Q: The target is an acylphosphatase from Weissella: MIAKKVIVRGRVQGVGFRYFTKQLADKLGVTGVVWNASDGSVRIEAQADETVMTDFVNGVKVSPSPYGRVDSVESEIIPVDESRRVFKAI

The starting design is a 91-residue minibinder: MTLREEKEEVIREFGELADAAAELDVDRYFPELAERFVRLMSVYMRIFRAIESGEDTPEARRELRRVRRKLLRLLREIARELERAMRRERQ

Co-folded model of the target and the binder:
Amino acid sequence: MIAKKVIVRGRVQGVGFRYFTKQLADKLGVTGVVWNASDGSVRIEAQADETVMTDFVNGVKVSPSPYGRVDSVESEIIPVDESRRVFKAI
Amino acid sequence: MTLREEKEEVIREFGELADAAAELDVDRYFPELAERFVRLMSVYMRIFRAIESGEDTPEARRELRRVRRKLLRLLREIARELERAMRRERQ
Repeated sequence: MIAKKVIVRGRVQGVGFRYFTKQLADKLGVTGVVWNASDGSVRIEAQADETVMTDFVNGVKVSPSPYGRVDSVESEIIPVDESRRVFKAI
Repeated sequence: MTLREEKEEVIREFGELADAAAELDVDRYFPELAERFVRLMSVYMRIFRAIESGEDTPEARRELRRVRRKLLRLLREIARELERAMRRERQ
């Protein structure tokens, strides 16, 4: 079990990005949260086993939304939050 | 309104509905509607790109309008599902 904070930049707001990210997360069994930041980025906190996390981040890099475009992805390891049971858009 | 502006408006309308659906965690009927939107939008985009590339014929424009009407109808159906979900949360 690993947790990451992911910062996604590009055409990522106003294109259903959070919805499609949640669909990807639910498909893979990732828990966490996704939100729009005021600087135009999408922010994600995700938790999963390492192989699942790799699949999730790769899916984010190619844009979960068909109408979006991901220009960059930055990630860092964060502490696991054991209370998380679902993946939510906020 | 230009064809490009019309295309962007359809994407924006869907994006707003999809984001609202994600925040409400609506998972019963909405994913099927969203998949229908994605498939129909891919047809729209193929025609749109053909027109942009110079294949701008009356038939292509007619087909684009037909698909747009279907997309708008589907967006209204999606909006209705969200309205129902929002009412259930208030009860």

How does it sit?

A: These structures and outcomes come from computation, not measurement, and real binding may differ. The binder's first two helices and their connecting loop meet the target's aromatic side chains. Binder A18, A22, F30 and A34 surround target Y19, F14 and V38 meet target F20, and I11, F14, F37 and M41 gather around target Y67. Binder acids add salt bridges: E8 to target R11, D19 and E23 to target R18, and D25 to target K22.

Q: In the binder's first helix, A18 touches target Y19, and D19 lies against target G16 and pairs with R18. How does binding shift, if at all, with A18->L and D19->S?

A: It is predicted to shift sharply downward, and no reliable pose emerges. Leucine may crowd the interface, and serine gives up the negative charge, but this design cannot separate the two effects.

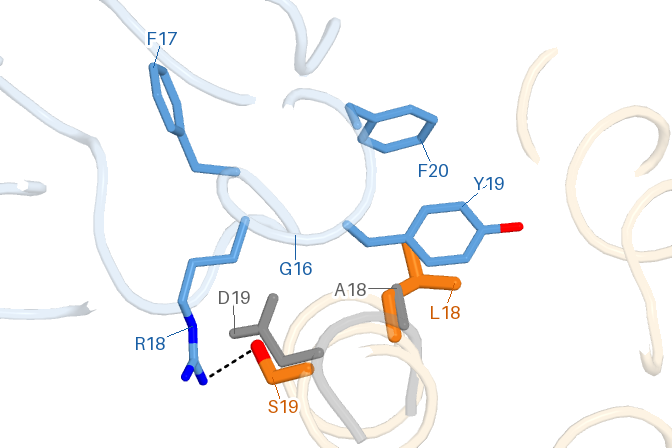
A18->L and D19->S near target G16, R18 and Y19, with old side chains gray, new ones orange and target residues blue. These views use one predicted model apiece and draw its polar contacts as dashes; the discussion ignores those that don't recur across predictions.

Q: Imagine the parent sequence, meaning the best so far, with A18->S and E23->R. Binder A18 meets target Y19, while E23 pairs with target R18 and touches A89 and I90. How would affinity compare?

A: Predicted affinity is far lower. The serine still touches target Y19, but the arginine puts a positive charge beside target R18, and binder D25 loses its salt bridge. Repulsion is a plausible cause, though the serine may contribute.

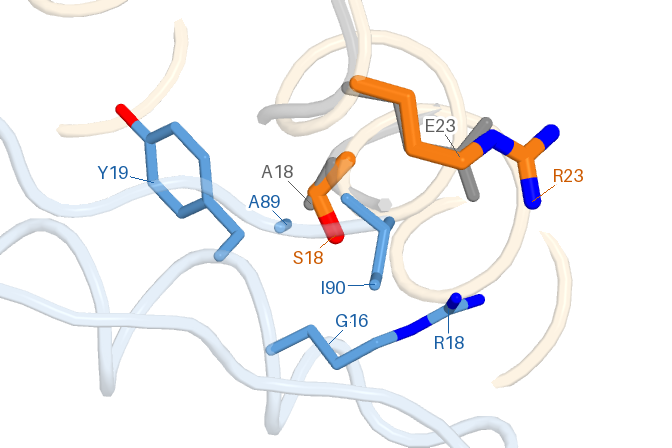
A18->S and E23->R beside target R18, Y19, A89 and I90.

Q: Take E23->D with F37->L. Binder E23 bridges to target R18, and F37, in the second helix, rests on target Y67. Is this design predicted to bind more strongly?

A: No, it appears to bind much more weakly. Neither new residue keeps a stable contact. Binder M45 now reaches target Y67, while F30 leaves target Y19. Both replacements are smaller and may fall short of their partners.

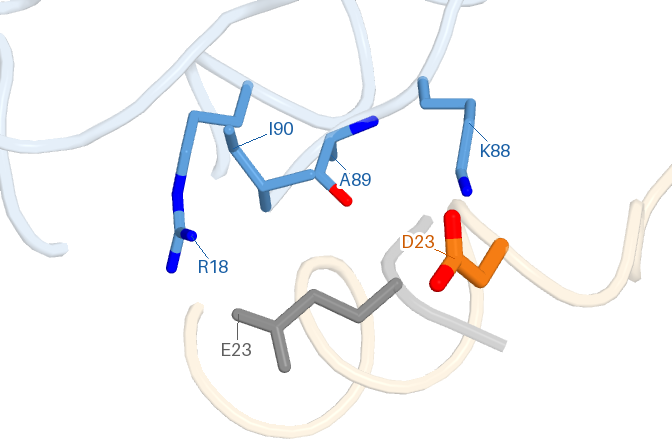
E23->D with target R18, K88, A89 and I90.

Q: Binder M41, in the second helix, also lies against target Y67. Which way does M41->F move binding?

A: Downward, in the prediction. Phenylalanine still touches target Y67, so the contacts alone don't explain the drop. Flexible methionine may fit there better than a rigid ring.

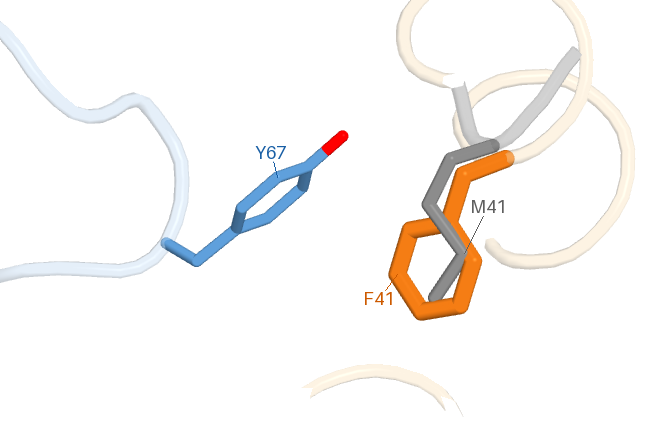
M41->F next to target Y67.

Q: Suppose the only edit is A34->V, where the second helix touches target Y19. How would affinity compare?

A: Predicted affinity is higher. Valine keeps target Y19 and also reaches F20, so its two extra methyl groups probably fill space beside the rings. This design becomes the parent sequence.

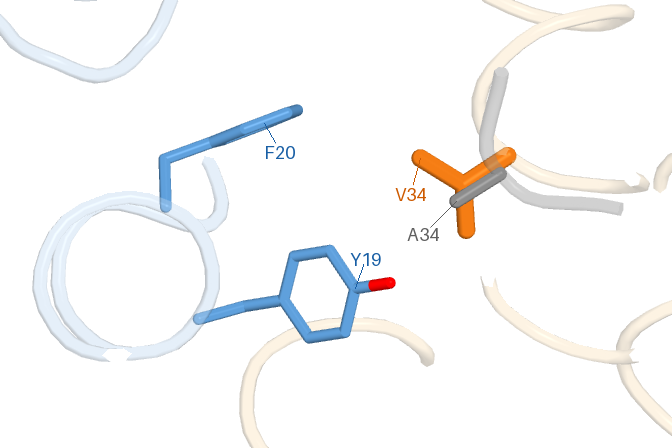
A34->V with target Y19 and F20.

Q: With binder V34 in place, is F37->L alone, replacing the ring against target Y67, predicted to bind more strongly?

A: No, it appears far weaker. Leucine has no lasting hold on the target, and new contacts from binder V38 to target Y19 and binder M45 to target Y67 don't compensate. Greasiness alone seems insufficient here without phenylalanine's reach and flat face.

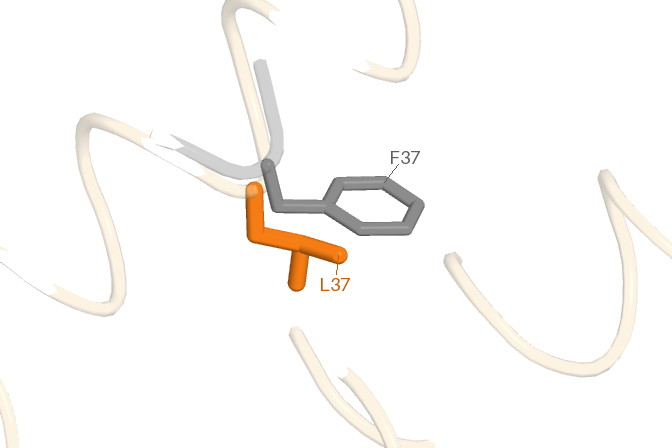
F37->L, with the old binder overlaid on the new pose and no target residue near enough to draw.

Q: In this parent sequence, A18 touches target Y19 and D19 touches target R18. What happens to binding with A18->F and D19->Y?

A: It is expected to fall steeply, and the binder finds no dependable placement. Two large rings may not fit where the first helix runs close to the target, and the acid is gone too.

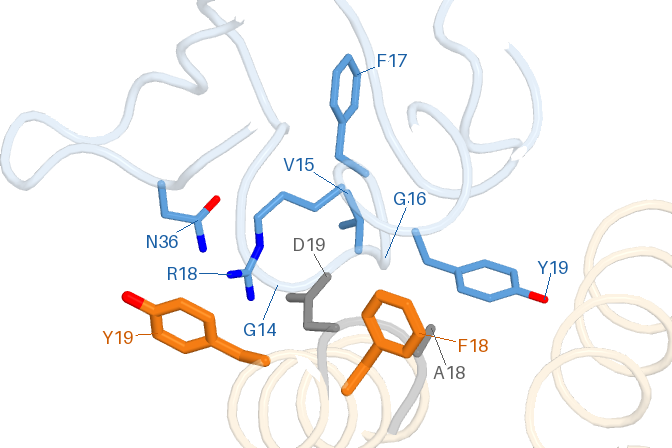
A18->F and D19->Y by target G14 through Y19 and N36.

Q: Picture A21->K with V34->I. Binder A21, in the first helix, only grazes target Y19, while V34 contacts target Y19 and F20. Where would affinity stand?

A: Far below the parent sequence's, by prediction. Lysine also just brushes target Y19, and isoleucine keeps Y19 but loses F20. Isoleucine may overfill the space, or the added charge may be unwelcome; neither edit is isolated.

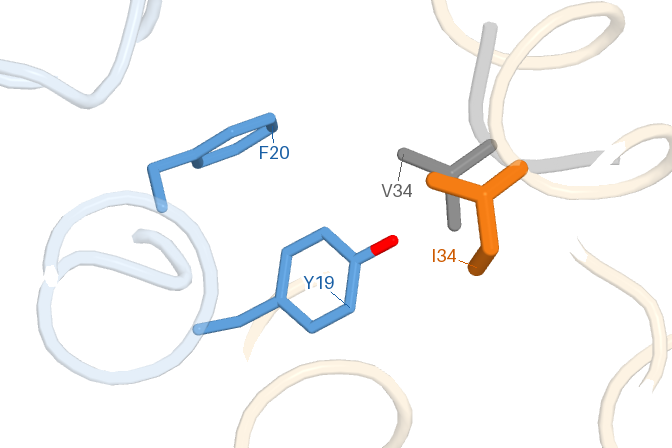
V34->I with target Y19 and F20.

Q: Is A18->L by itself, at the binder's contact with target Y19, predicted to strengthen binding?

A: No, it appears to weaken it. Leucine touches both target Y19 and F20, but binder F37 loses target Y67. The added bulk may lever the helices out of position, trading one contact for another.

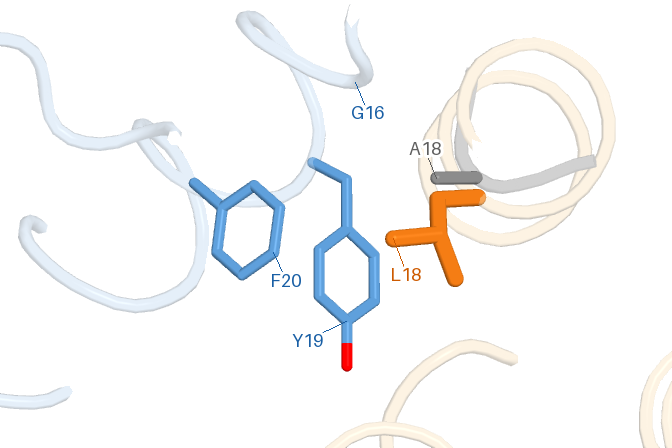
A18->L among target G16, Y19 and F20.

Q: Binder D19 sits against target R18. Does D19->M shift binding?

A: Yes, it is predicted to drop heavily, with no trustworthy pose. Methionine is longer and uncharged, so it cannot offer the arginine an opposite charge as aspartate does.

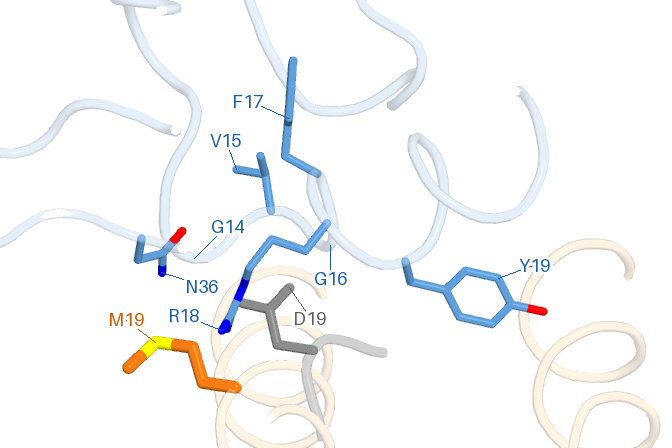
D19->M near target G14 through Y19 and N36.

Q: Imagine D19->V instead, at that same contact with target R18. How would affinity compare?

A: Predicted affinity is again far lower, and the pose is uncertain. Valine is close to aspartate in size, so bulk is unlikely to be the whole problem. Every replacement tried here removes the carboxylate, which suggests that group anchors the binder.

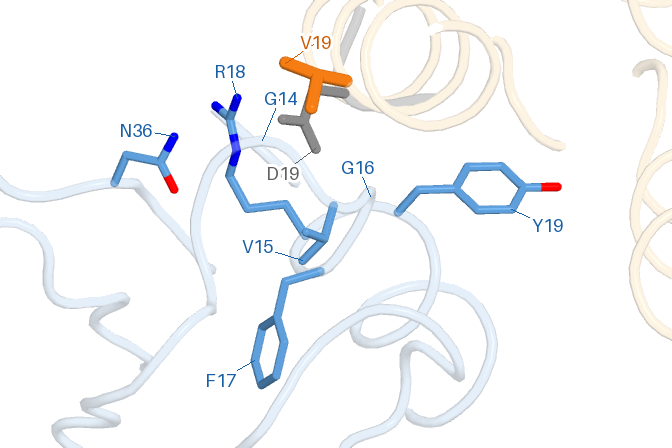
D19->V near target G14 through Y19 and N36.

Q: Earlier in the first helix, E8 pairs with target R11 and I11 touches target Y67. Are E8->D and I11->V together predicted to bind more strongly?

A: No, binding appears weaker. Valine keeps target Y67, but aspartate loses the salt bridge, perhaps for lack of reach. Binder D19 gains hydrogen bonds to the backbone of target G14 and G16, while binder E23 leaves target A89. Either shortening could be responsible.

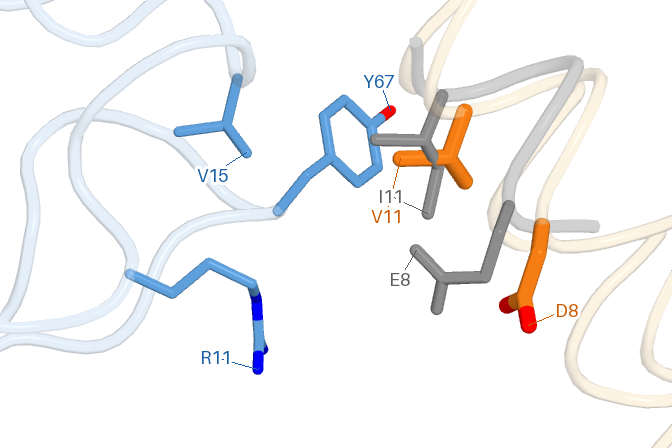
E8->D and I11->V with target R11, V15 and Y67.

Q: Neither D27, in the binder's loop, nor R90, in its third helix, consistently touches the target. How does binding respond to D27->E and R90->A?

A: It shifts upward in the prediction. Glutamate lies against target Y19 and K22, forms a salt bridge with K22 and hydrogen-bonds to Q23, despite the nearby negative charge of target D26. The alanine makes no stable contact. Glutamate's extra carbon is the likelier explanation, though the edits only appear together. Both are carried into the parent sequence.

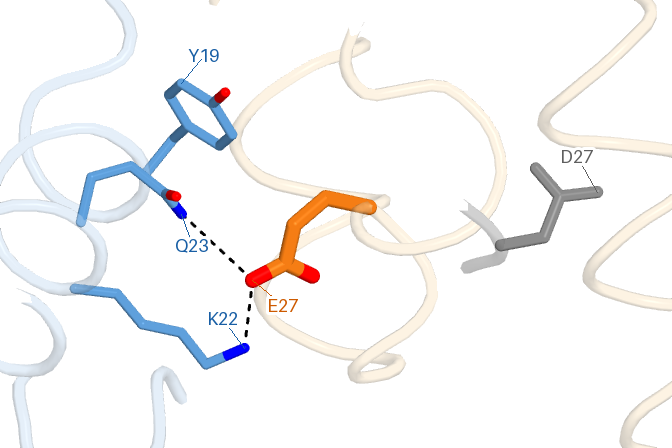
D27->E with target Y19, K22 and Q23, the old binder overlaid on the new pose.

Q: Consider P31->A, at the start of the binder's second helix, where proline has no regular target contact. How would affinity compare?

A: Modelled affinity is lower. Alanine just skims target Y19, and nearby contacts rearrange. Binder A22 gains target R18 and F30 gains target Y19, but I11 loses target V15. Binder D19 stops packing against target G16 and moves a hydrogen bond from the backbone of target R18 to that of G16. Proline's rigidity may help hold the loop and helix in register.

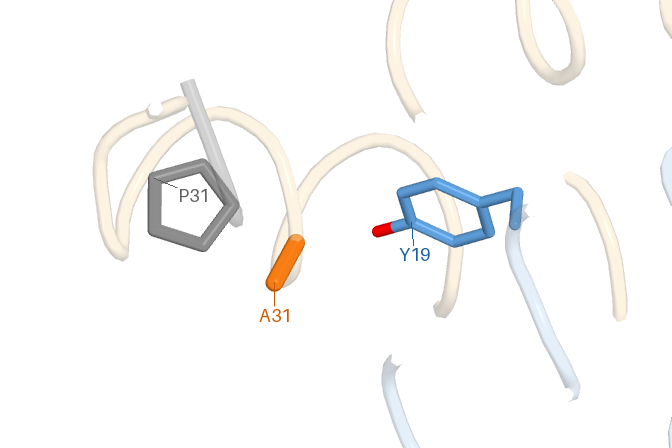
P31->A near target Y19.

Q: Binder A21 now has no persistent target contact, and M41 meets target Y67. Is A21->I with M41->F predicted to bind more strongly?

A: No, it appears much weaker. Isoleucine reaches target Y19, phenylalanine keeps target Y67, and binder G15 gains a backbone hydrogen bond with target G16. However, binder I11 loses target V15, E23 stops packing against target R18, and D25 loses its bridge to target K22. M41->F alone was unfavorable in an earlier parent sequence, and isoleucine may add to that by displacing the first helix.

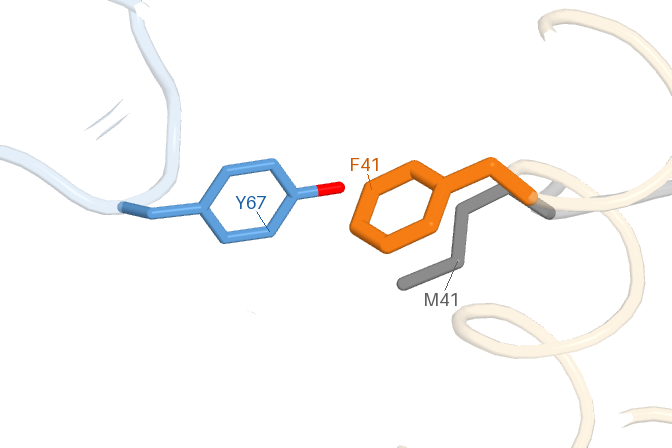
M41->F beside target Y67, with the old binder overlaid on the new pose.

Q: Binder A20, in the first helix, and E59, in the third, both lack stable target contacts. Do A20->E and E59->A shift binding?

A: Predicted binding stays about the same. Neither new residue engages the target, which probably explains it. The parent sequence is kept.

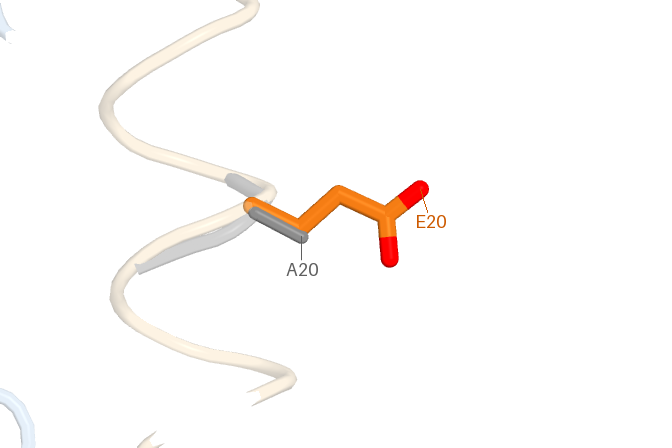
A20->E, with no target residue close enough to draw.

Q: Which design is best overall?

A: The one carrying A34->V, D27->E and R90->A. It has a confidently modelled interface and is predicted to bind better than the start.

Its sequence is: MTLREEKEEVIREFGELADAAAELDVERYFPELVERFVRLMSVYMRIFRAIESGEDTPEARRELRRVRRKLLRLLREIARELERAMRREAQ

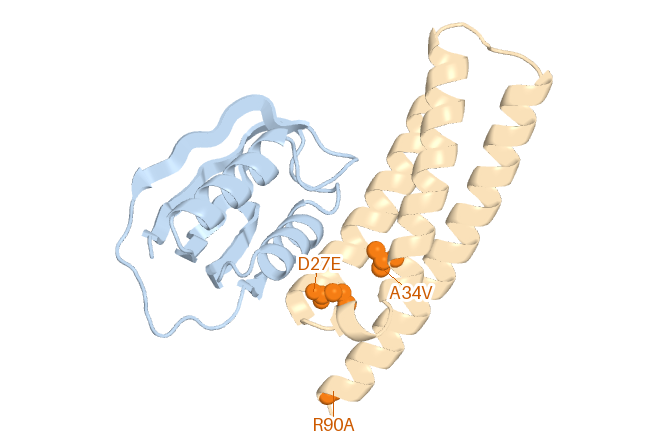
The final complex, with the target pale blue, the binder pale orange and side chains changed from the start as orange spheres.

Q: What does this target want from a binder?

A: The predictions favor well-placed acids around a closely fitted hydrophobic patch. Binder D19 looks essential: in the final design it pairs with target R18 and hydrogen-bonds to the backbone of target R18 and Y19. Binder E8, E23, D25 and E27 address target R11, R18 and K22, with glutamate's length apparently useful at 8, 23 and 27, though those positions changed only in paired edits.

Against target Y19, the predictions favor a small alanine at binder 18 and valine at 34. Around target F20 and Y67, they favor phenylalanine at binder 37 and methionine at 41, alongside I11, F14 and V38. Binder P31 is worth keeping despite making no steady contact.

They disfavor removing the acid at binder 19, adding bulk at 18, trading F37 for leucine or putting a ring at 41. Less certainly, they disfavor a positive charge facing target R18 and larger residues at binder 21. A new contact seems to help only when the existing anchors stay in place.